# Fitting an antibody Fv to a plasmid maintenance system killer protein

The surface this antibody covers spans helices, strands and loops of the plasmid maintenance system killer protein from the Terrabacteria group. It is rich in arginine, whose side chain offers both a positive charge and a long stem to lie against. Among the arginines sit glutamates, serines and less polar side chains of proline, leucine and tyrosine.

Target sequence: MRFKDRDIEAFWLDSSRFIPRRVPPELRRSLFRKLQMLDAAEASGSLNDLRVPPSNRLERLSGDRAGCYSIRVNRQWRLCFLWTKHGIEGVELVDYH

Starting Fv: VH: EVKLDETGGGLVQPGRPMKLSCVASGFTFSDAIMNWVRQSPEKGLEWVAQIDLEVDGGETYYSDSVKGRFTISRDDSKSSVYLQMNNLRVEDMGIYYCTGEIDYLDYWGQGTSVTVSS VL: DVVMTQTPLSLPVSLGDQASISCRSSQSLSKYFETPNLRWYLQKPGQSPKVLIYKTSNRASGVPDRFSGSGSGTDFTLKISRVEAEDLGVYFCSQDDYEPTTFGGGTKLEIK

Computed backbone of the complex, before any changes:
Amino acid sequence: MRFKDRDIEAFWLDSSRFIPRRVPPELRRSLFRKLQMLDAAEASGSLNDLRVPPSNRLERLSGDRAGCYSIRVNRQWRLCFLWTKHGIEGVELVDYH
Amino acid sequence: EVKLDETGGGLVQPGRPMKLSCVASGFTFSDAIMNWVRQSPEKGLEWVAQIDLEVDGGETYYSDSVKGRFTISRDDSKSSVYLQMNNLRVEDMGIYYCTGEIDYLDYWGQGTSVTVSS
Amino acid sequence: DVVMTQTPLSLPVSLGDQASISCRSSQSLSKYFETPNLRWYLQKPGQSPKVLIYKTSNRASGVPDRFSGSGSGTDFTLKISRVEAEDLGVYFCSQDDYEPTTFGGGTKLEIK
């Protein structure tokens, strides 16, 4: 899994040491679990695995991020990414409120 | 067969509290985003409150008209969602529906009537 | 908040007619997501709303194929190819692309 956001990459690699400043502490567990789901979907090769749980609200994006996908972290934040034949790329945490 | 059964409505004076309950069956409750939606002749259908899945952190959200007065909660072991309504106002009256959403498809209960009158 | 405007307010039809109901949003529902989270509901007399269409054009389970949804941007349509007596009631649209979720004011489908 390749990242666009270096703070999210650092959090993924060592979540006990690196917490993104823009992420409230109460979202840390949820954010990490959503990253684990991206990692698992990459490993299985199945984008549709991200439809579970249904609250992920897997969406194909339009506008500035046309061609990307996203899953919901909460009502404000989504994880956006490219689904490629080489895996998940360009992972970023985006404010969608 | 999906069923959502709301209870707890009735007549209440302005400023008083009321608690609504909703018991669900026929779907995996722990997979559902749960909501309360109300319906009145004056305002039509209005979203009131939402609670996320426990696995997503169980975050709660409220319409501006009820923020600070209403509290949504869920108990997945009982397949139930609740709405605690404090300091009720005349403008809060209507039919309150419990709804559950899985994969963009939502299910509605039959509603419980809340009348706020002095 | 996004305002959802339905037209017409009342739609009298004969059985077997085609019916068309419009829903327009005050903001584009295609800004962030390719497929708008636009739903259509039927509320029969004395009942709660039941979803017919979700994600603009997907029929809910058990909904007959005479119901179809379409649209993009700000303009959305529910069509009923041949109206049956069981289709009577009030039709609502809703959007869930922008918080809060908002609903249209309703369209009453009536048999002449």

Antibody residues are marked HC for the heavy chain or LC for the light chain, and numbered residues without a mark belong to the target. Numbering runs sequentially along each chain and follows no antibody convention. However plausible they look, all structures and binding effects here are computed, not measured.

Each candidate is built from, and compared with, the parent sequence, meaning the best design up to that point.

## HC Glu59Leu and LC Glu34Ile

With HC Glu59Leu and LC Glu34Ile, computed binding goes down, so the starting design remains the parent sequence. In CDR-H2, a hydrogen bond to Asn74 gives way to leucine contacts with Glu26 and Leu27. In CDR-L1, LC Glu34 holds Arg60 through both a salt bridge and a backbone hydrogen bond, whereas isoleucine lies against Glu59, Leu61, Arg78 and Tyr96. The new packing apparently fails to repay the lost polar interactions.

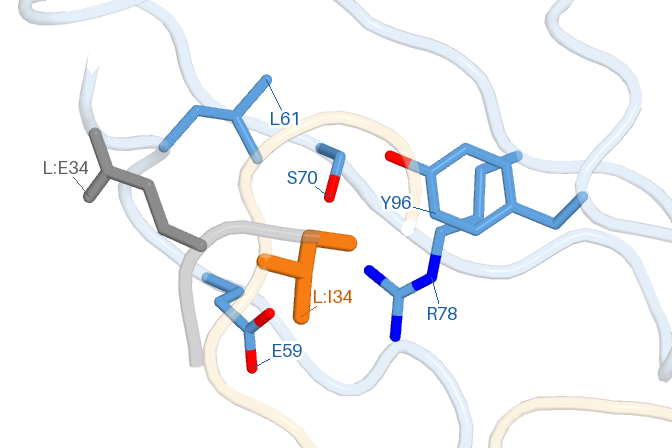
LC Glu34Ile near Glu59, Leu61, Arg78 and Tyr96, with the old binder overlaid on the new pose, the old side chain gray, the new one orange and target residues blue. In every panel, a dashed line is a polar contact in that particular model; only those that persist from model to model count as bonds in the text.

## HC Tyr104Trp and LC Glu99Asp

The candidate carrying HC Tyr104Trp and LC Glu99Asp is predicted to bind more tightly and becomes the parent sequence. The CDR-H3 tryptophan gives up tyrosine's hydrogen bonds to Glu59 and the backbone of Arg57 and Leu58, but still rests against Arg57 and Glu59. The shorter CDR-L3 acid keeps its salt bridge to Arg75, while HC Gln50 gains hydrogen bonds to Arg72 and Arg75. Either the broader ring or these new bonds could account for the gain.

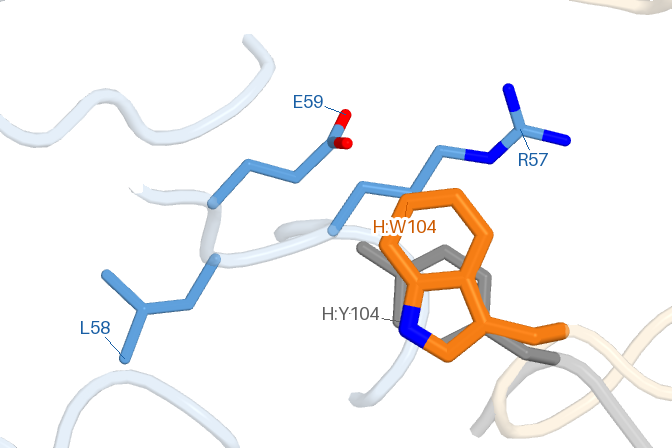
HC Tyr104Trp beside Arg57, Leu58 and Glu59.

## HC Asp31Leu, HC Glu101Asp and LC Tyr32Phe

Together, HC Asp31Leu, HC Glu101Asp and LC Tyr32Phe are computed to be favorable, and all are carried forward. In CDR-H1, leucine replaces a charged group against Pro54, a sensible match for proline's nonpolar ring. HC Asp101 preserves the salt bridge to Arg57, although LC Asp96 loses its own. LC Phe32 retains tyrosine's contacts with Ser62 and Tyr96 and also reaches Leu61, Arg78 and Val94. Better nonpolar packing is a reasonable explanation, but no single substitution can take the credit.

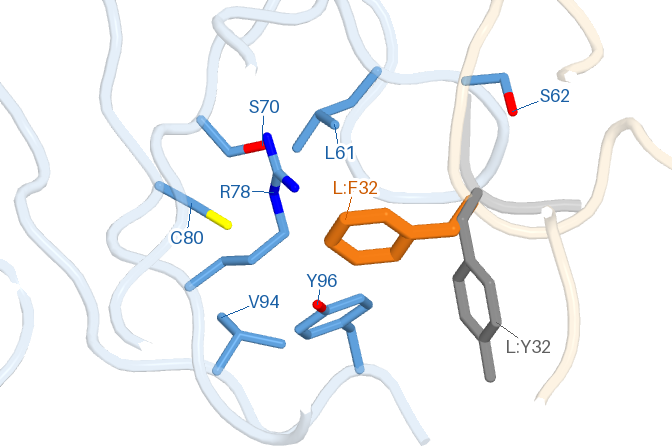
LC Tyr32Phe among Leu61, Ser62, Arg78, Val94 and Tyr96.

## HC Trp104Tyr, LC Phe32Tyr and LC Asp99Pro

The modelled interaction gets much weaker with HC Trp104Tyr, LC Phe32Tyr and LC Asp99Pro, and none is kept. HC Tyr104 makes the same contacts as tryptophan, but LC Tyr32 withdraws from Leu61, Arg78 and Val94. Proline touches Arg75 without aspartate's salt bridge or its contact with His97. The lost charge pair and the reduced packing may both contribute.

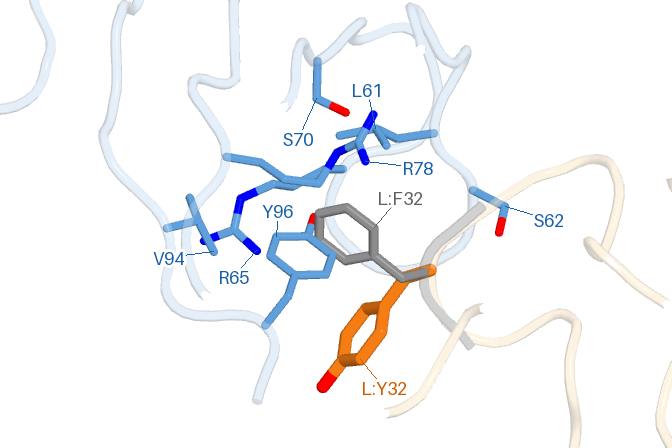
LC Phe32Tyr with Leu61, Ser62, Arg78, Val94 and Tyr96.

## HC Asp56Leu and LC Lys55Tyr

HC Asp56Leu with LC Lys55Tyr sends computed binding sharply down, leaving the parent sequence in place. There, HC Asp56 pairs with Lys34 and hydrogen-bonds to Ser30 and Ser55, while LC Lys55 in CDR-L2 pairs with Glu59. The candidate cannot be placed reliably on the target, so its contacts are unknown. Removing complementary charges from both chains at once is a plausible cause.

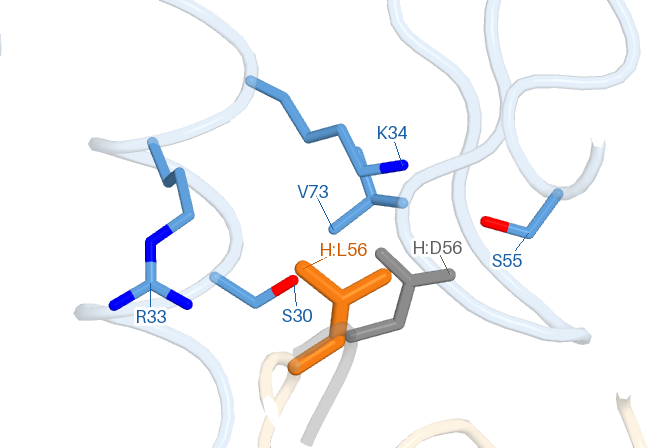
HC Asp56Leu shown with Ser30, Arg33, Lys34 and Ser55.

## HC Gln50Met and HC Leu53Trp

These CDR-H2 substitutions, HC Gln50Met and HC Leu53Trp, are computed to be strongly unfavorable and are dropped. Methionine lies against Arg75, which glutamine only grazes. Tryptophan keeps leucine's contact with Ser55, hydrogen-bonds to it and reaches Pro53. However, HC Leu31 leaves Pro54, and HC Asp56 loses its bond to Ser55. The added bulk may win its contacts by displacing its neighbors.

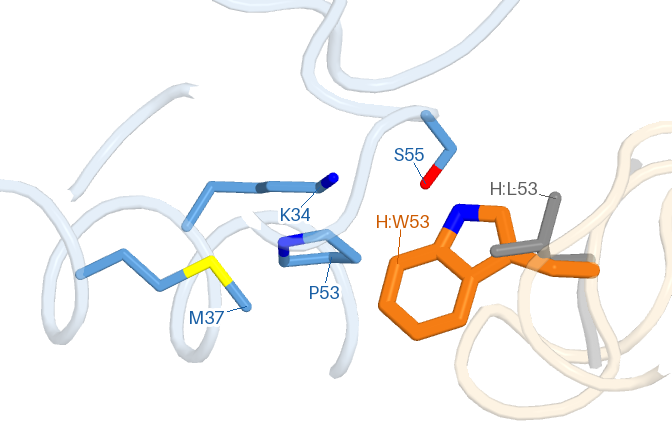
HC Leu53Trp near Lys34, Met37, Pro53 and Ser55.

## HC Asp52Glu, HC Val55Glu and LC Asn37Lys

Computed binding is essentially unchanged by HC Asp52Glu, HC Val55Glu and LC Asn37Lys, so the parent sequence stands. HC Glu52 keeps the salt bridge to Arg72 and extends to Asn74 and the Arg75 backbone. HC Glu55 forms a salt bridge with Arg33 in place of valine's backbone hydrogen bond. LC Lys37 pairs with Glu59, where asparagine has no lasting contact. These gains may be offset as HC Asp56 loses its pairing with Lys34 and HC Glu59 approaches the similarly charged Glu26.

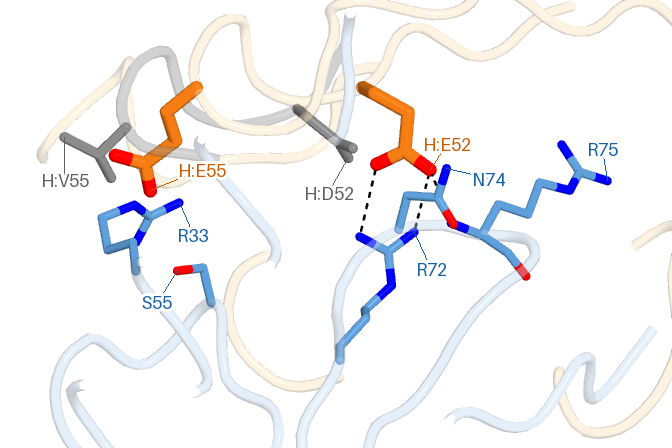
HC Asp52Glu and HC Val55Glu with Arg33, Arg72, Asn74 and Arg75.

## HC Leu31Asp and HC Asp52Asn

With HC Leu31Asp and HC Asp52Asn, the Fv is predicted to bind far more weakly, and neither is retained. Aspartate still touches Pro54, but returns a charge to that nonpolar spot. Asparagine has nearly the shape of HC Asp52 without the charge, so the salt bridge to Arg72 becomes a hydrogen bond. This suggests that Arg72 prefers an acid, though the loss of leucine may share the blame.

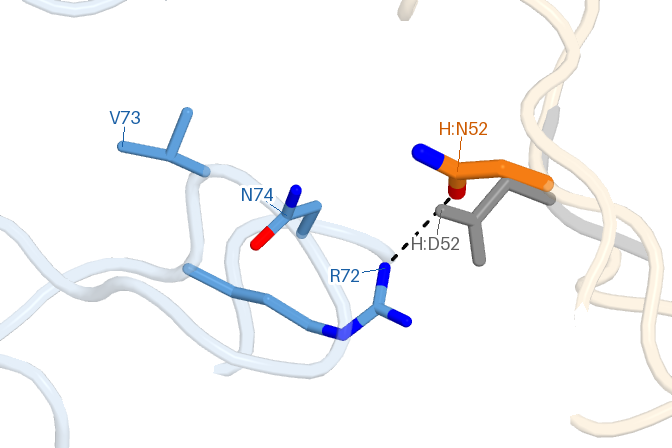
HC Asp52Asn beside Arg72, Val73 and Asn74.

## HC Asp101Glu and LC Ser30Arg

HC Asp101Glu and LC Ser30Arg weaken the modelled interaction and are set aside. Each position keeps its contact, the salt bridge to Arg57 and the backbone hydrogen bond to Ser62 respectively. Nearby, HC Trp104 trades its hydrogen bond to Glu59 for packing, LC Phe32 leaves Leu61, and LC Asp96 regains Arg57. These mixed changes do not clearly explain the result.

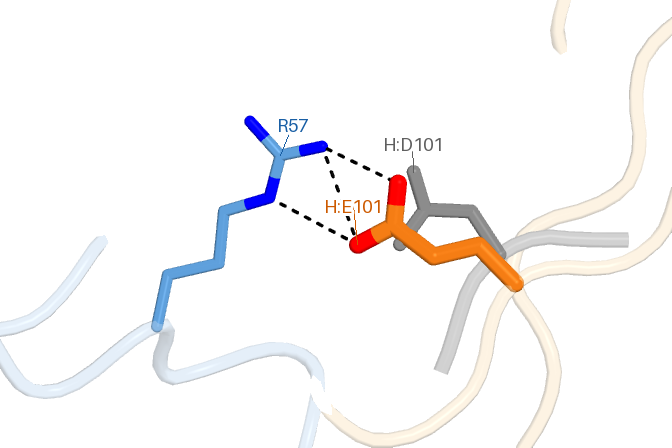
HC Asp101Glu next to Arg57.

## HC Leu31Val and HC Asp101Gln

Computed binding goes down steeply with HC Leu31Val and HC Asp101Gln, so the parent sequence is retained. The shorter valine scarcely reaches Pro54, and neutral glutamine offers Arg57 a hydrogen bond in place of a salt bridge. As with HC Leu31Asp and HC Asp52Asn, the proline contact and a charge pair change together, so their costs cannot be separated.

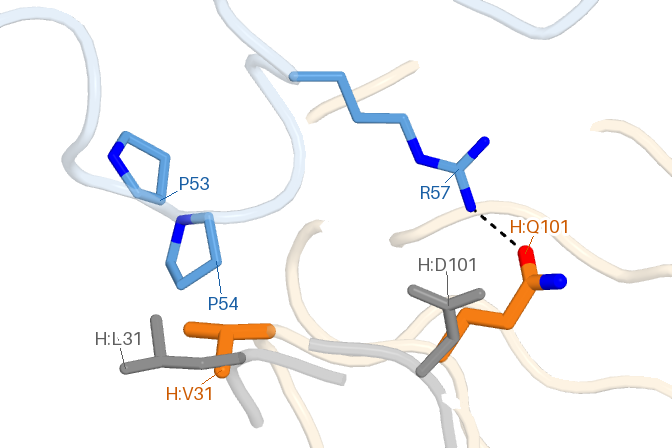
HC Leu31Val and HC Asp101Gln with Pro53, Pro54 and Arg57.

## HC Val55Glu and LC Asn37Lys

With HC Val55Glu and LC Asn37Lys, computed binding goes up, and this candidate becomes the parent sequence. HC Glu55 keeps the backbone hydrogen bond to Arg33 and now lies against that residue. LC Lys37 again adds a salt bridge to Glu59, and HC Asp56 gains one to Arg72.

The earlier candidate containing this pair differs only by HC Asp52Glu, which therefore seems to cancel the predicted benefit. A longer acid can touch more of the target and still fit less well.

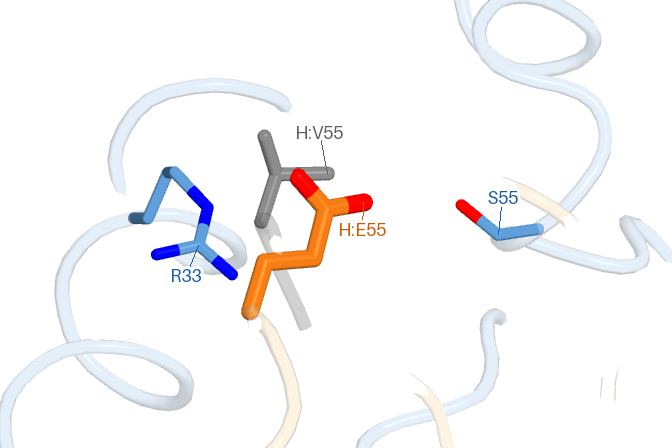
HC Val55Glu beside Arg33 and Ser55.

## HC Gly57Asp and LC Phe33His

The combination of HC Gly57Asp and LC Phe33His is computed to be unfavorable and is not adopted. Where glycine only skims the target, aspartate pairs with Arg29 and hydrogen-bonds to Ser30. Histidine, however, leaves the patch of Glu59, Leu61, Arg78 and Tyr96 that phenylalanine covers, settling by Ser62 and Arg65, and the antibody shifts on the target. The more polar ring probably suits that patch less well.

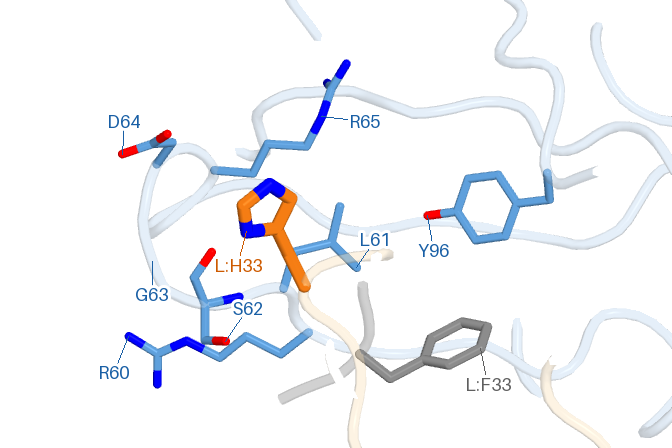
LC Phe33His near Leu61, Ser62, Arg65 and Tyr96.

## LC Ser30Ala, LC Phe32Met and LC Asp99Tyr

A candidate with LC Ser30Ala, LC Phe32Met and LC Asp99Tyr is predicted to bind more weakly and goes no further. Alanine and methionine preserve the backbone bonds to Ser62, and methionine still meets Tyr96. Tyrosine rests on Arg75 but forfeits aspartate's salt bridge and its contact with His97. That lost charge pair is the most visible suspect, although CDR-H2 contacts also rearrange.

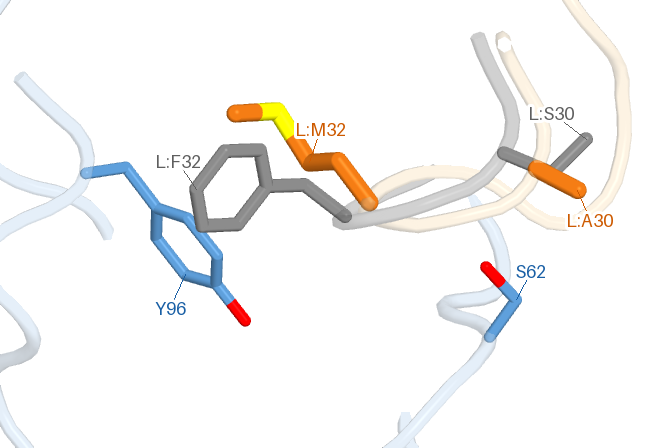
LC Phe32Met and LC Ser30Ala with Ser62 and Tyr96.

## LC Phe32Tyr and LC Asp97Val

The modelled interaction gets weaker with LC Phe32Tyr and LC Asp97Val, and both are discarded. In the current parent sequence, LC Phe32 contacts Ser62 and Tyr96, and tyrosine does the same. LC Asp97 only brushes the target's His97, while valine finds no consistent partner. The contacts leave this outcome unexplained.

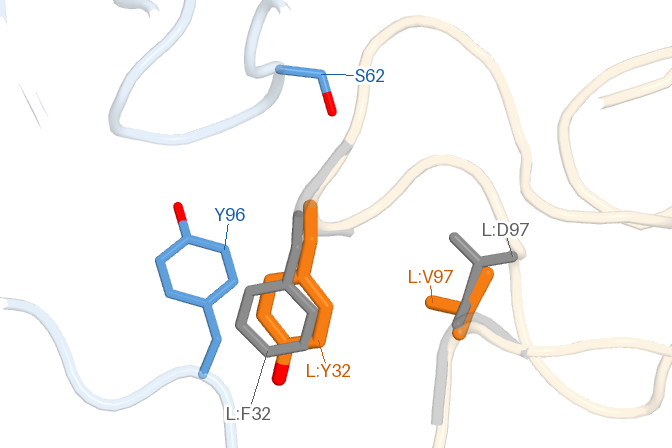
LC Phe32Tyr and LC Asp97Val, shown with Ser62 and Tyr96.

## HC Ile33Val, LC Ser30Gly and LC Lys37Arg

HC Ile33Val, LC Ser30Gly and LC Lys37Arg bring computed binding down, so the parent sequence stays. Valine, one carbon smaller, nearly loses isoleucine's contact with Arg72. Glycine keeps the backbone bond to Ser62 but may loosen the loop. Arginine, despite its positive charge, does not reproduce lysine's salt bridge to Glu59. Even conservative substitutions can undo contacts that depend on reach and shape.

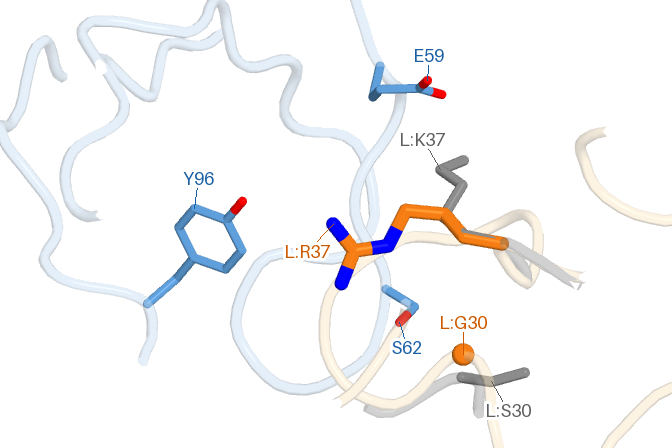
LC Lys37Arg and LC Ser30Gly with Glu59, Ser62 and Tyr96.

## LC Phe33Lys and LC Asp97His

Introducing LC Phe33Lys and LC Asp97His is computed to be unfavorable, and neither is kept. Lysine sits by Ser62, away from phenylalanine's patch, and the binding pose moves. A flexible, positive side chain is probably a poor replacement for a flat ring beside Leu61 and Arg78. LC His97 makes no stable contact, where aspartate has only a marginal one.

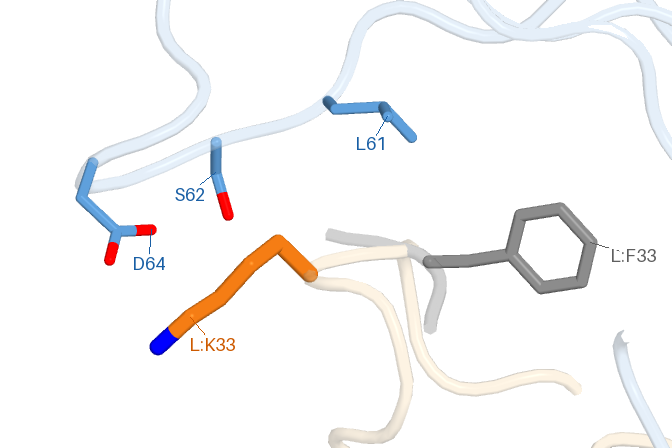
LC Phe33Lys near Leu61, Ser62 and Asp64, with the old binder overlaid on the new pose.

## HC Ile33Leu and LC Phe33Leu

The Fv bearing HC Ile33Leu and LC Phe33Leu is predicted to bind more weakly and does not replace the parent sequence. HC Leu33 maintains the contact with Arg72. LC Leu33 reaches Glu59 and Arg78 but misses Leu61 and Tyr96, and Glu59 exchanges its hydrogen bond with HC Trp104 for bonds with LC Thr35. Being nonpolar appears insufficient here, perhaps because spanning the patch takes the breadth of a ring.

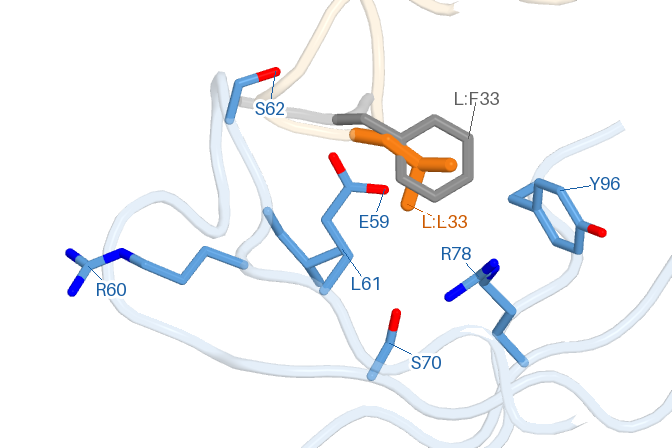
LC Phe33Leu among Glu59, Leu61, Arg78 and Tyr96.

## LC Phe33Leu and LC Glu34Ser

When LC Phe33Leu accompanies LC Glu34Ser, the modelled interaction gets far weaker, and the parent sequence is kept. This time leucine leaves the patch entirely for Ser62. Serine hardly reaches the target, losing glutamate's salt bridge, packing and backbone bond with Arg60. The drop exceeds that of the previous candidate, suggesting that LC Glu34 helps hold CDR-L1 in position.

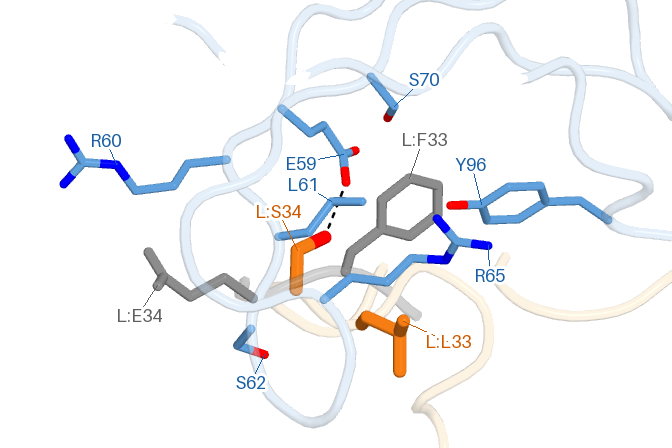
LC Phe33Leu and LC Glu34Ser with Glu59, Arg60, Leu61 and Ser62.

## The resulting design

The best design overall carries HC Asp31Leu, HC Val55Glu, HC Glu101Asp, HC Tyr104Trp, LC Tyr32Phe, LC Asn37Lys and LC Glu99Asp. It is predicted to bind far more tightly than the starting Fv, and its interface is modelled with confidence.

Final Fv: VH: EVKLDETGGGLVQPGRPMKLSCVASGFTFSLAIMNWVRQSPEKGLEWVAQIDLEEDGGETYYSDSVKGRFTISRDDSKSSVYLQMNNLRVEDMGIYYCTGDIDWLDYWGQGTSVTVSS VL: DVVMTQTPLSLPVSLGDQASISCRSSQSLSKFFETPKLRWYLQKPGQSPKVLIYKTSNRASGVPDRFSGSGSGTDFTLKISRVEAEDLGVYFCSQDDYDPTTFGGGTKLEIK

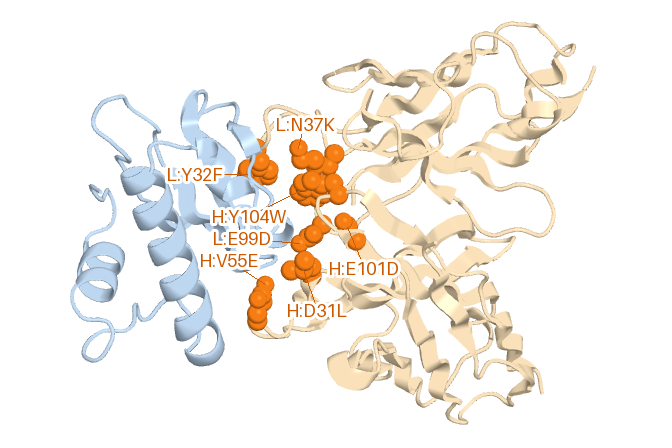
The whole final complex, with the target pale blue, the binder pale orange and side chains that differ from the start as orange spheres.

## What this target wants from a binder

The predictions favor acids facing the target's arginines: HC Asp52 at Arg72, HC Asp56 at Arg33 and Arg72, HC Asp101 at Arg57, LC Glu34 at Arg60 and LC Asp99 at Arg75. Length matters as well as charge, most clearly at HC position 52, where aspartate is preferred to glutamate. The target's Glu59 calls for the opposite charge, supplied by LC Lys37 and LC Lys55.

Between these charge pairs, the models favor well-fitted packing. LC Phe33 spans Glu59, Leu61, Arg78 and Tyr96, with LC Phe32 beside it on Tyr96 and the CDR-L1 backbone bonded to Ser62. HC Trp104 covers Arg57, HC Leu31 meets Pro54, HC Ile33 rests on Arg72, and HC Glu55 lies against Arg33.

The predictions argue against neutralizing the paired acids, replacing LC Phe33 with a smaller or more polar residue, or adding bulk at HC positions 50 and 53. Because the substitutions come in groups, most of these single-position preferences remain inferences.